# Fitting a minibinder to the helices of VirB7

A protein surface that mixes oily and polar side chains sets a binder two tasks. It must cover the hydrocarbon with something of matching shape, and it must repay any polar group that it cuts off from water. The helical site on our target, the putative type IV secretion system lipoprotein VirB7 from Bacteroidota, is such a surface, with leucines, methionine and aromatic rings lying among amides, hydroxyls and charges.

The target sequence: MKKIVFFTLILAGLASCQNATDVPQLELTLSKEIKKNTELSTFIMQAKDNANELARGCVEMHEKAQQYLTVNFDSLDTAQQEQLVKLDYEYVEMWYKFNVKFTEQTVQLMEYLKDESIPKEELIEMGKSIAQVNTFVQELKDTYGQDLKLDPYPAPVQ

The starting minibinder, 70 residues long: LKGLSPDKEEIMFGALVGLAIFKREQGKSEDEIKEKLMEIVRKFDDDDDEVEEFVDEVLDEAEEEMEENQ

Co-folded model of the target and the binder:
């Protein structure tokens, strides 16, 4: 009955998301061995960068939405209602675009696992690094997923 | 799975669990997710029973992790 305390500590870092100016940031330290493998280290760092871009997007969209969330949707004028619906579409699109990258990342990781020329130790470090990215993304979803529960109101046009 | 060391299999499993969770949260059906996972894992093993067993374990773990985060 062992807990992985490492993942819990990452979640604790995001628990203070009430401060909308705090942009969570994933930090990865790569070993000397994996840094010599330019392809693998580039892959890992791109995965980190994509996750950190998502984090910035989540905070930005959350901040924009907050100016409307303190009032009743029906009490907003027409322009404000349209802006809020547009923000919701942009938020969904941001996560959809990230999902495309995340899917491609997962497929590419599988291709590396098939590559017999890559040392096992480097593959294990890659796997652990991608697991950290994965955990970070899940924490972003848990923190900012409440913003996604805004069902789109009727489209402003059409 | 054929041709995978236990360490590689663990990495693969964790990555696929993450993918399954993410796809489910996008509203993909369980059947769509399973089909995608089967497609990926078949690249490592041509025994459909072993592939399906592995994928079912991934899907079970994804469901457990989503329940724990509630």
């Amino acid at each position: 009955m062992k807990k992985i305390v490492f993942f819990t500590l990452i979640l604790a870092g995001l628990a203070s998301c009430q401060n909308a100016t705090d942009v969570p940031q994933l930090e990865l330290t790569l070993s000397k061995e994996i840094k010599k493998n330019t392809e693998l280290s580039t892959f890992i760092m791109q995965a980190k960068d994509n996750a950190n871009e998502l984090a910035r997007g989540c905070v930005e969209m959350h901040e924009k939405a907050q100016q409307y969330l303190t009032v009743n949707f029906d009490s907003l004028d027409t322009a404000q209602q349209e802006q809020l619906v547009k923000l919701d579409y942009e938020y969904v699109e941001m996560w959809y675009k990230f999902n495309v990258k995340f899917t491609e990342q997962t497929v590419q990781l599988m291709e590396y696992l098939k590559d017999e020329s890559i040392p096992k130790e480097e593959l294990i470090e890659m796997g652990k690094s991608i697991a950290q990215v994965n955990t970070f993304v899940q924490e972003l979803k848990d923190t900012y997923g409440q913003d996604l529960k805004l069902d789109p109101y009727p489209a402003p046009v059409q | 799975l054929k041709g995978l060391s236990p360490d590689k299999e663990e990495i693969m499993f964790g990555a696929l669990v993450g993918l399954a969770i993410f796809k489910r949260e996008q509203g993909k059906s369980e059947d769509e997710i399973k089909e995608k996972l089967m497609e990926i894992v078949r690249k490592f093993d041509d025994d459909d029973d072993e592939v399906e067993e592995f994928v079912d374990e991934v899907l079970d773990e994804a469901e457990e992790e989503m329940e724990e985060n509630q």

All structures and outcomes here are computed predictions, untested by experiment.

The binder lays its first helix along the site, with its second helix alongside. Mutations are always in the binder, and every residue numbered above 70 belongs to the target. Each step is compared with the working design, the best one found up to that point.

1. What does a tyrosine do at position 11? I11Y replaces an isoleucine in the binder's first helix that nestles among the target's Leu109, Leu113, Ile124 and Gly127. Result: The variant is a poorer predicted binder and is set aside. It has no reliable placement on the target, so its contacts cannot be read. A long, rigid ring may fit badly in a hollow that accommodates a compact, branched side chain.

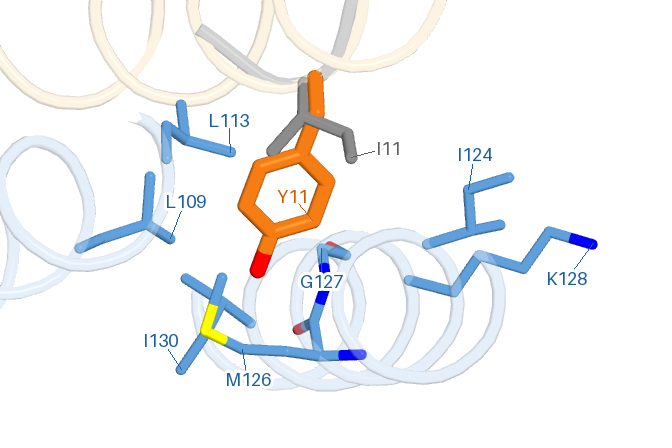
I11Y laid onto the earlier pose near Leu109, Leu113, Ile124 and Gly127, with the old side chain in gray, the new one in orange and target residues in blue. The close-ups each come from a single predicted structure, whose polar contacts are dashed; the text goes by what most predictions agree on, which may be fewer bonds.

2. How does isoleucine compare with phenylalanine on the second helix? F44I changes a ring that rests against the target's Met110 and Lys114. Result: Predicted affinity is lower, and Phe44 stays. The binding arrangement becomes uncertain. Both residues are hydrophobic, so the reach and flat face of the ring are probably what matter here.

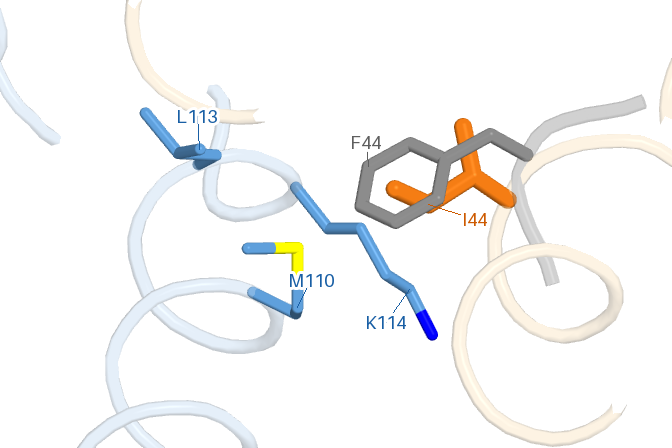
F44I beside the target's Met110, Leu113 and Lys114.

3. What happens when I11F, F44V and N69D come together? Ile11 sits by the target's Leu109, Leu113, Ile124 and Gly127, Phe44 covers Met110 and Lys114, and Asn69, on the third helix, only grazes Gln138. Result: The predicted effect is strongly negative, and none is kept. No dependable pose emerges. A ring at 11 and a smaller residue at 44 echo the earlier steps, but the blame cannot be divided among the mutations.

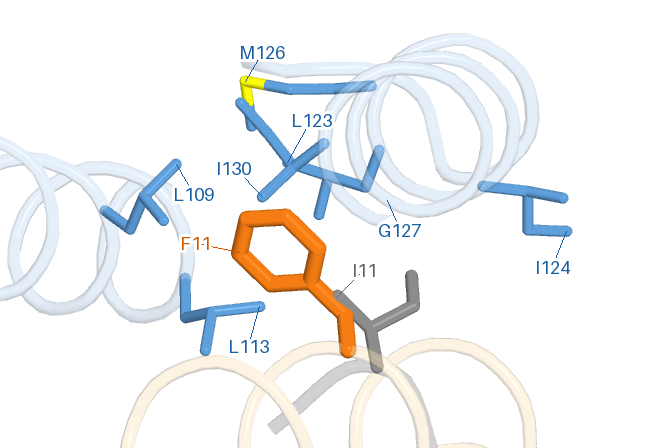
I11F, from the triple mutant, among the target's Leu109, Leu113, Leu123 and Ile124.

4. What comes of redistributing polar and oily groups with I11E, E25F and F44T? Ile11 and Phe44 make the nonpolar contacts just described, while the binder's Glu25 forms a salt bridge with the target's Lys141. Result: The combination is expected to reduce affinity sharply and is dropped. Where it would sit is unclear. Burying a carboxylate among leucines is usually costly, though the loss of the ring or the salt bridge could also contribute.

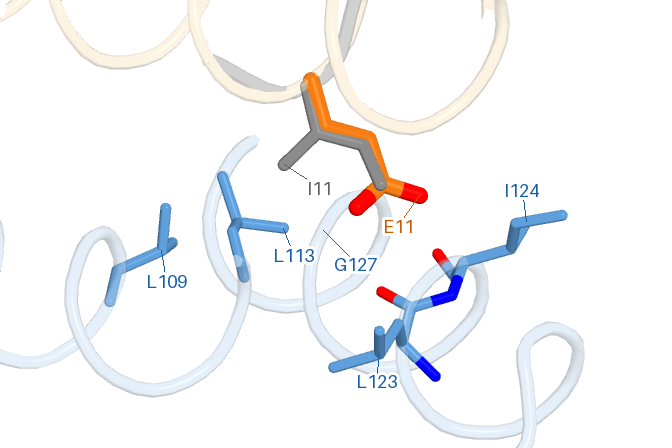
I11E laid onto the earlier pose, near the target's Leu109, Leu113, Ile124 and Gly127.

5. How does histidine fare at position 11? I11H alone changes the isoleucine lodged between the target's Leu109, Leu113, Ile124 and Gly127. Result: This is a much poorer predicted binder, again without a trustworthy pose, so Ile11 remains. Histidine brings both a rigid ring and nitrogens that need hydrogen-bond partners. The variants at this position are all consistent with a pocket that prefers compact hydrocarbon.

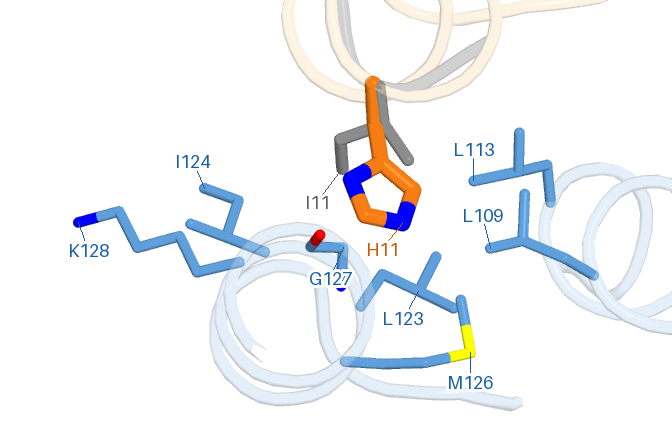
I11H laid onto the earlier pose, with the target's Leu109, Leu113, Leu123 and Ile124 around it.

6. What does arginine do among aromatic rings? F22R replaces a first-helix phenylalanine that lies against the target's Trp95, Phe98, Asn99 and Phe102. Result: Predicted affinity is far lower, and Phe22 is retained. The complex has no well-defined arrangement. Arginine can stack on aromatic faces, but here that probably fails to repay the lost ring packing and the cost of taking a charge out of water.

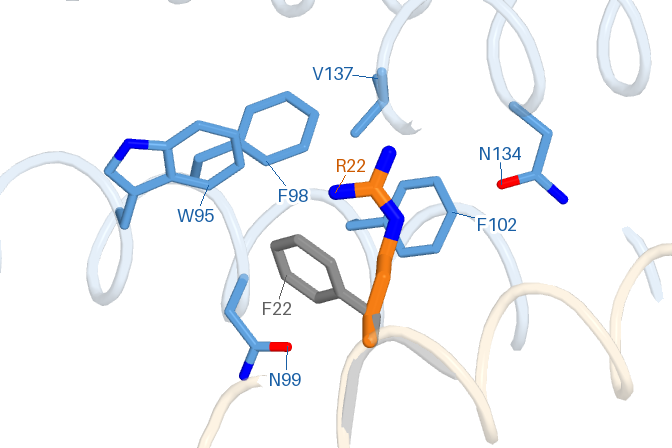
F22R laid onto the earlier pose, facing the target's Trp95, Phe98, Asn99 and Phe102.

7. What follows from changing one stretch of the first helix with L19Y, K23Q and Q26M? Leu19 contacts the target's Phe102, Thr103 and Thr106, Lys23 hydrogen-bonds to Thr103, and Gln26 leans on Asn99 and hydrogen-bonds to it. Result: The predicted effect is strongly positive, and this becomes the working design. Tyr19 keeps the leucine's neighbors and takes over the bond to Thr103. Gln23 now bonds to Asn99, while Met26 spreads across Trp95, Tyr96 and Asn99. Elsewhere, Ile11 loses touch with Leu109. The likely advantage is that both polar target residues stay paired while more aromatic surface is covered, although no single mutation can be credited.

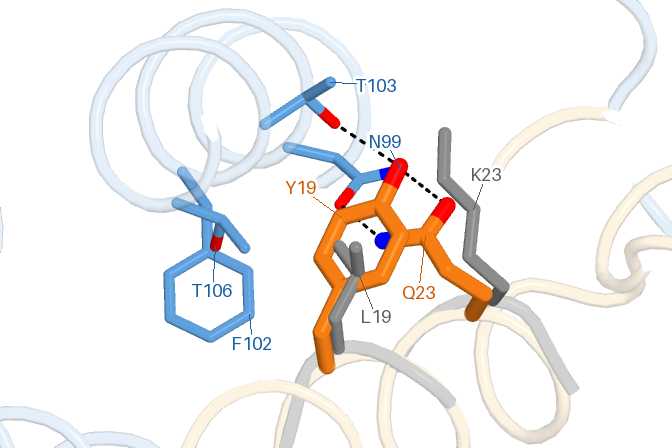
L19Y and K23Q opposite the target's Asn99, Phe102, Thr103 and Thr106.

8. How do methionine and leucine compare at position 12? M12L alters a first-helix residue that touches the target's Met110 and Leu113. Result: The swap is expected to reduce affinity, so Met12 stays. Leucine touches the same residues, and nearby the binder's Ala15 gains contact with Leu109 as Leu16 loses Met110. These changes do not clearly explain the outcome, though unbranched methionine may mold itself to the surface more easily.

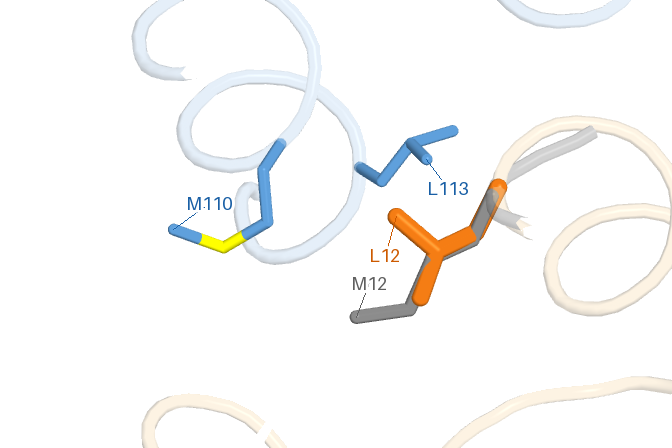
M12L next to the target's Met110 and Leu113.

9. What is the effect of trading a charge for a ring near the start of the first helix? D7Y replaces an aspartate that lies against the target's Lys120 and forms a salt bridge with it. Result: The variant is a better predicted binder and becomes the working design. Tyr7 rests on Lys120, Leu123 and Ile124, while Ile11 gains Leu123 and Ala15 gains Leu109. Farther along, Glu25 loses its salt bridge to Lys141 and sits near the target's like-charged Asp142. Nonpolar packing at position 7 seems to be worth more than the ion pair.

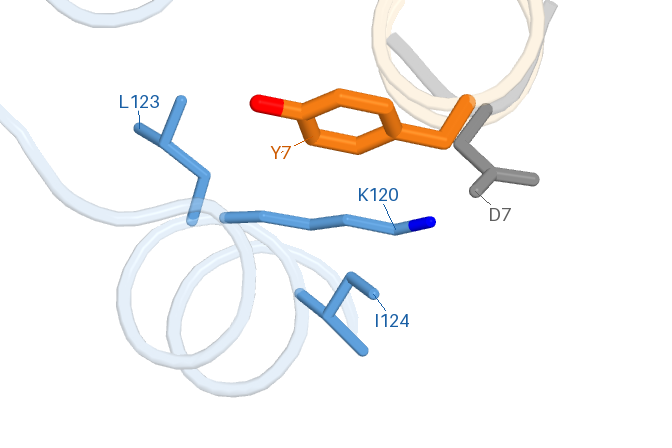
D7Y alongside the target's Lys120, Leu123 and Ile124.

10. What does a hydroxyl do at position 15? A15S modifies a small first-helix residue in contact with the target's Leu109. Result: Predicted affinity is essentially unchanged, and the working design keeps Ala15. Serine touches the same leucine and finds no new hydrogen bond to the target. It is presumably small enough to be tolerated.

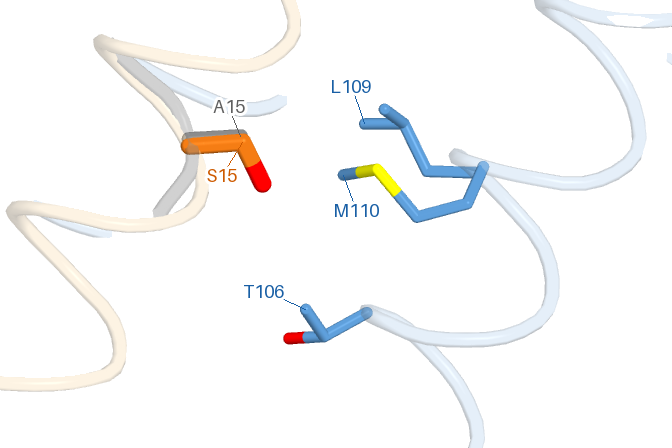
A15S near the target's Thr106, Leu109 and Met110.

11. How does methionine behave in place of an amide? Q23M changes the binder glutamine that hydrogen-bonds to the target's Asn99. Result: The predicted effect is negative and large, so Gln23 remains. Met23 makes no lasting contact with the target, and the binder shifts. Ile11 leaves Leu113 and Leu123 for Met110, Ala15 meets Thr106, Tyr19 reaches Val100, and the binder's Lys8 loses a salt bridge to Glu116. The bond to Asn99 may help hold the whole helix in register.

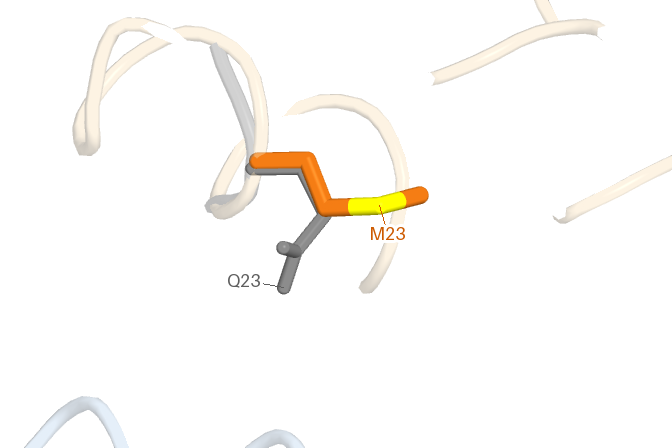
Q23M with the old binder laid onto the new pose, where no target residue is close enough to be drawn.

12. What does a hydrophobic residue do at the rim? K43I replaces a second-helix lysine that only brushes the target's Val107, Glu111 and Lys114. Result: The predicted effect is neutral, and the mutation is not carried forward. Ile43 leans on Glu111, and its backbone hydrogen-bonds to Lys114. Contacts on this charged edge apparently add little.

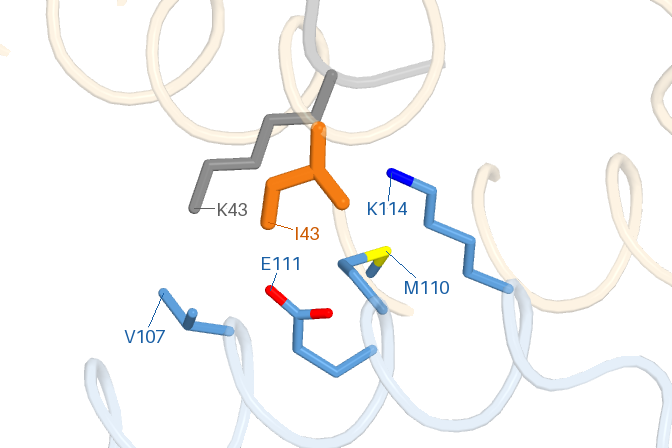
K43I beside the target's Val107, Met110, Glu111 and Lys114.

13. How does tyrosine fare at position 25? E25Y replaces the first-helix glutamate that now hydrogen-bonds to the target's Gln138 and lies close to Asp142. Result: Predicted affinity is about the same, leaving Glu25 in place. Tyr25 rests against Lys141. The charge repulsion is gone, but so is the hydrogen bond, and the two changes may roughly cancel.

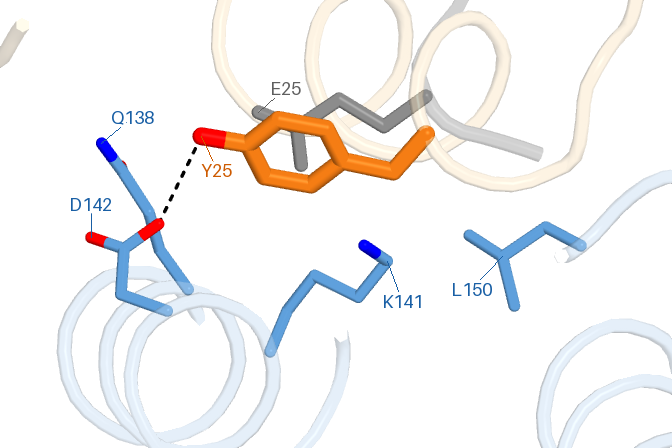
E25Y near the target's Gln138, Lys141 and Asp142.

14. What does an aromatic side chain do at position 23? Q23F replaces the glutamine paired with the target's Asn99. Result: This variant is a far poorer predicted binder and is discarded. Phe23 reaches Tyr96, but the binder moves. Ile11 trades Ile124 for Met126, Ala15 leaves Leu109, Leu4 meets Met110, and Lys8 exchanges its salt bridge with Glu116 for a bond to that residue's backbone. Two different hydrophobic replacements have now displaced the binder, which points to the missing hydrogen bond as the cause.

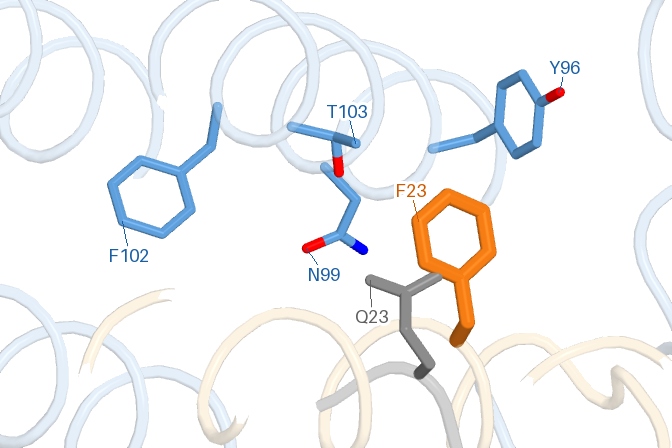
Q23F with the target's Tyr96, Asn99, Phe102 and Thr103.

15. What happens when an acid becomes its amide? E25Q keeps the shape of the glutamate that bonds to the target's Gln138 and neighbors Asp142. Result: The mutation is expected to enhance affinity and joins the working design. Gln25 hydrogen-bonds to Asp142 and to the backbone of Gln138, and lies against Gln138 and Lys141. The binder's Ile21 and the backbone of Gly18 also engage Gln138. Tyrosine removed the charge too, so the gain probably depends on the amide turning a repelling neighbor into a partner.

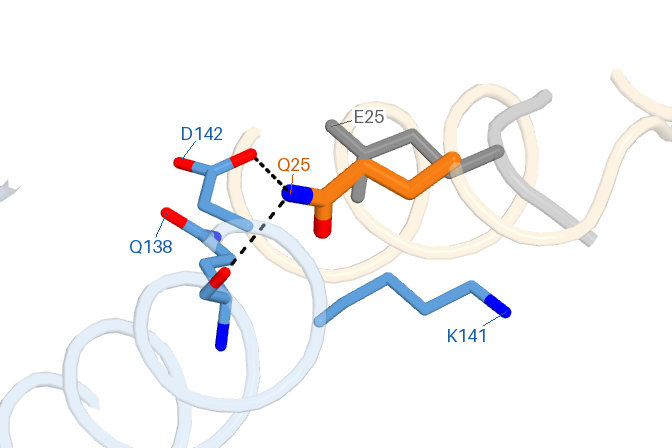
E25Q facing the target's Gln138, Lys141 and Asp142.

16. How does histidine compare with methionine at position 12? M12H changes the side chain lying on the target's Met110. Result: Predicted affinity is much lower, and Met12 is kept. No credible pose is found. A stiff, polar ring is likely a poor match for this oily patch, and together with the leucine result it suggests that flexibility matters as well as hydrophobicity.

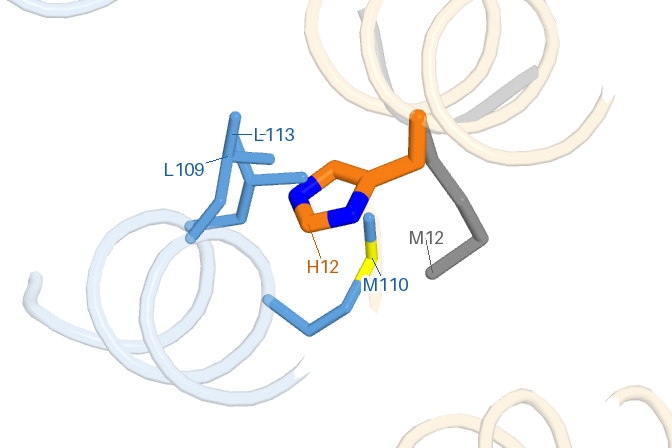
M12H laid onto the earlier pose, near the target's Leu109, Met110 and Leu113.

17. How does valine compare with tyrosine at position 7? Y7V shrinks the residue covering the target's Lys120, Leu123 and Ile124. Result: The variant is a comparable predicted binder, and Tyr7 stays. Val7 still touches Lys120 and Ile124, though it misses Leu123. The earlier gain over aspartate therefore seems to come from nonpolar contact in general, with no special need for a ring.

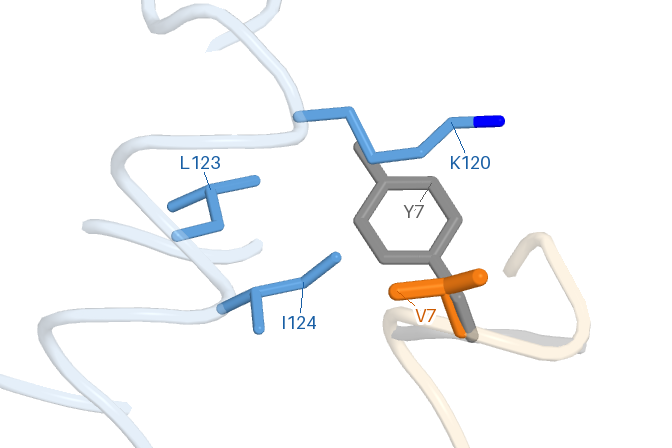
Y7V beside the target's Lys120, Leu123 and Ile124.

The best design overall is the one reached in step 15, carrying D7Y, L19Y, K23Q, E25Q and Q26M. It is a far better predicted binder than the starting design, and its interface is modelled with confidence.

The final sequence: LKGLSPYKEEIMFGALVGYAIFQRQMGKSEDEIKEKLMEIVRKFDDDDDEVEEFVDEVLDEAEEEMEENQ

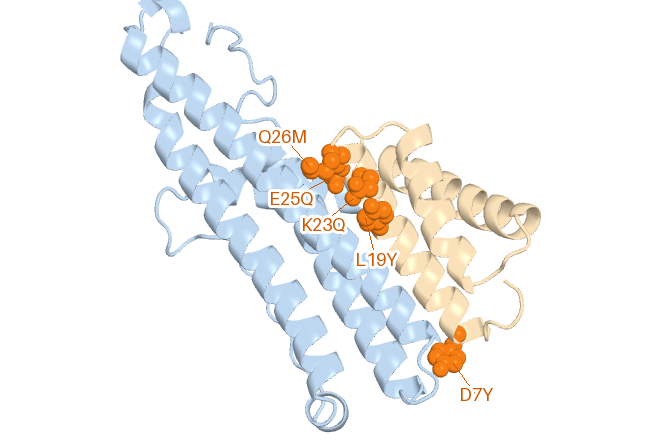
The final complex, with the target in pale blue, the binder in pale orange and the side chains that differ from the start as orange spheres.

So what does this target want? The predictions favor a binder helix with closely fitted hydrophobic side chains. At one end, that means compact Ile11 against the target's Leu113, Leu123 and Ile124, flexible Met12 on Met110, and tyrosine or valine at position 7, with Phe44 reaching over from the second helix. At the other, Phe22 meets the target's Trp95, Phe98 and Phe102, flanked by Tyr19 and Met26, which were tested only together with Gln23.

The predictions also favor neutral hydrogen-bonding groups opposite the polar residues: Tyr19 for the target's Thr103, Gln23 for Asn99, and Gln25 for Gln138 and Asp142. Positions 15 and 43 accept the substitutions tried, without a predicted gain. The choices they count against are rings or polar groups at 11, leucine or histidine at 12, arginine at 22, hydrophobic residues at 23, an acid at 25 beside Asp142, and a smaller branched side chain in place of the ring at 44.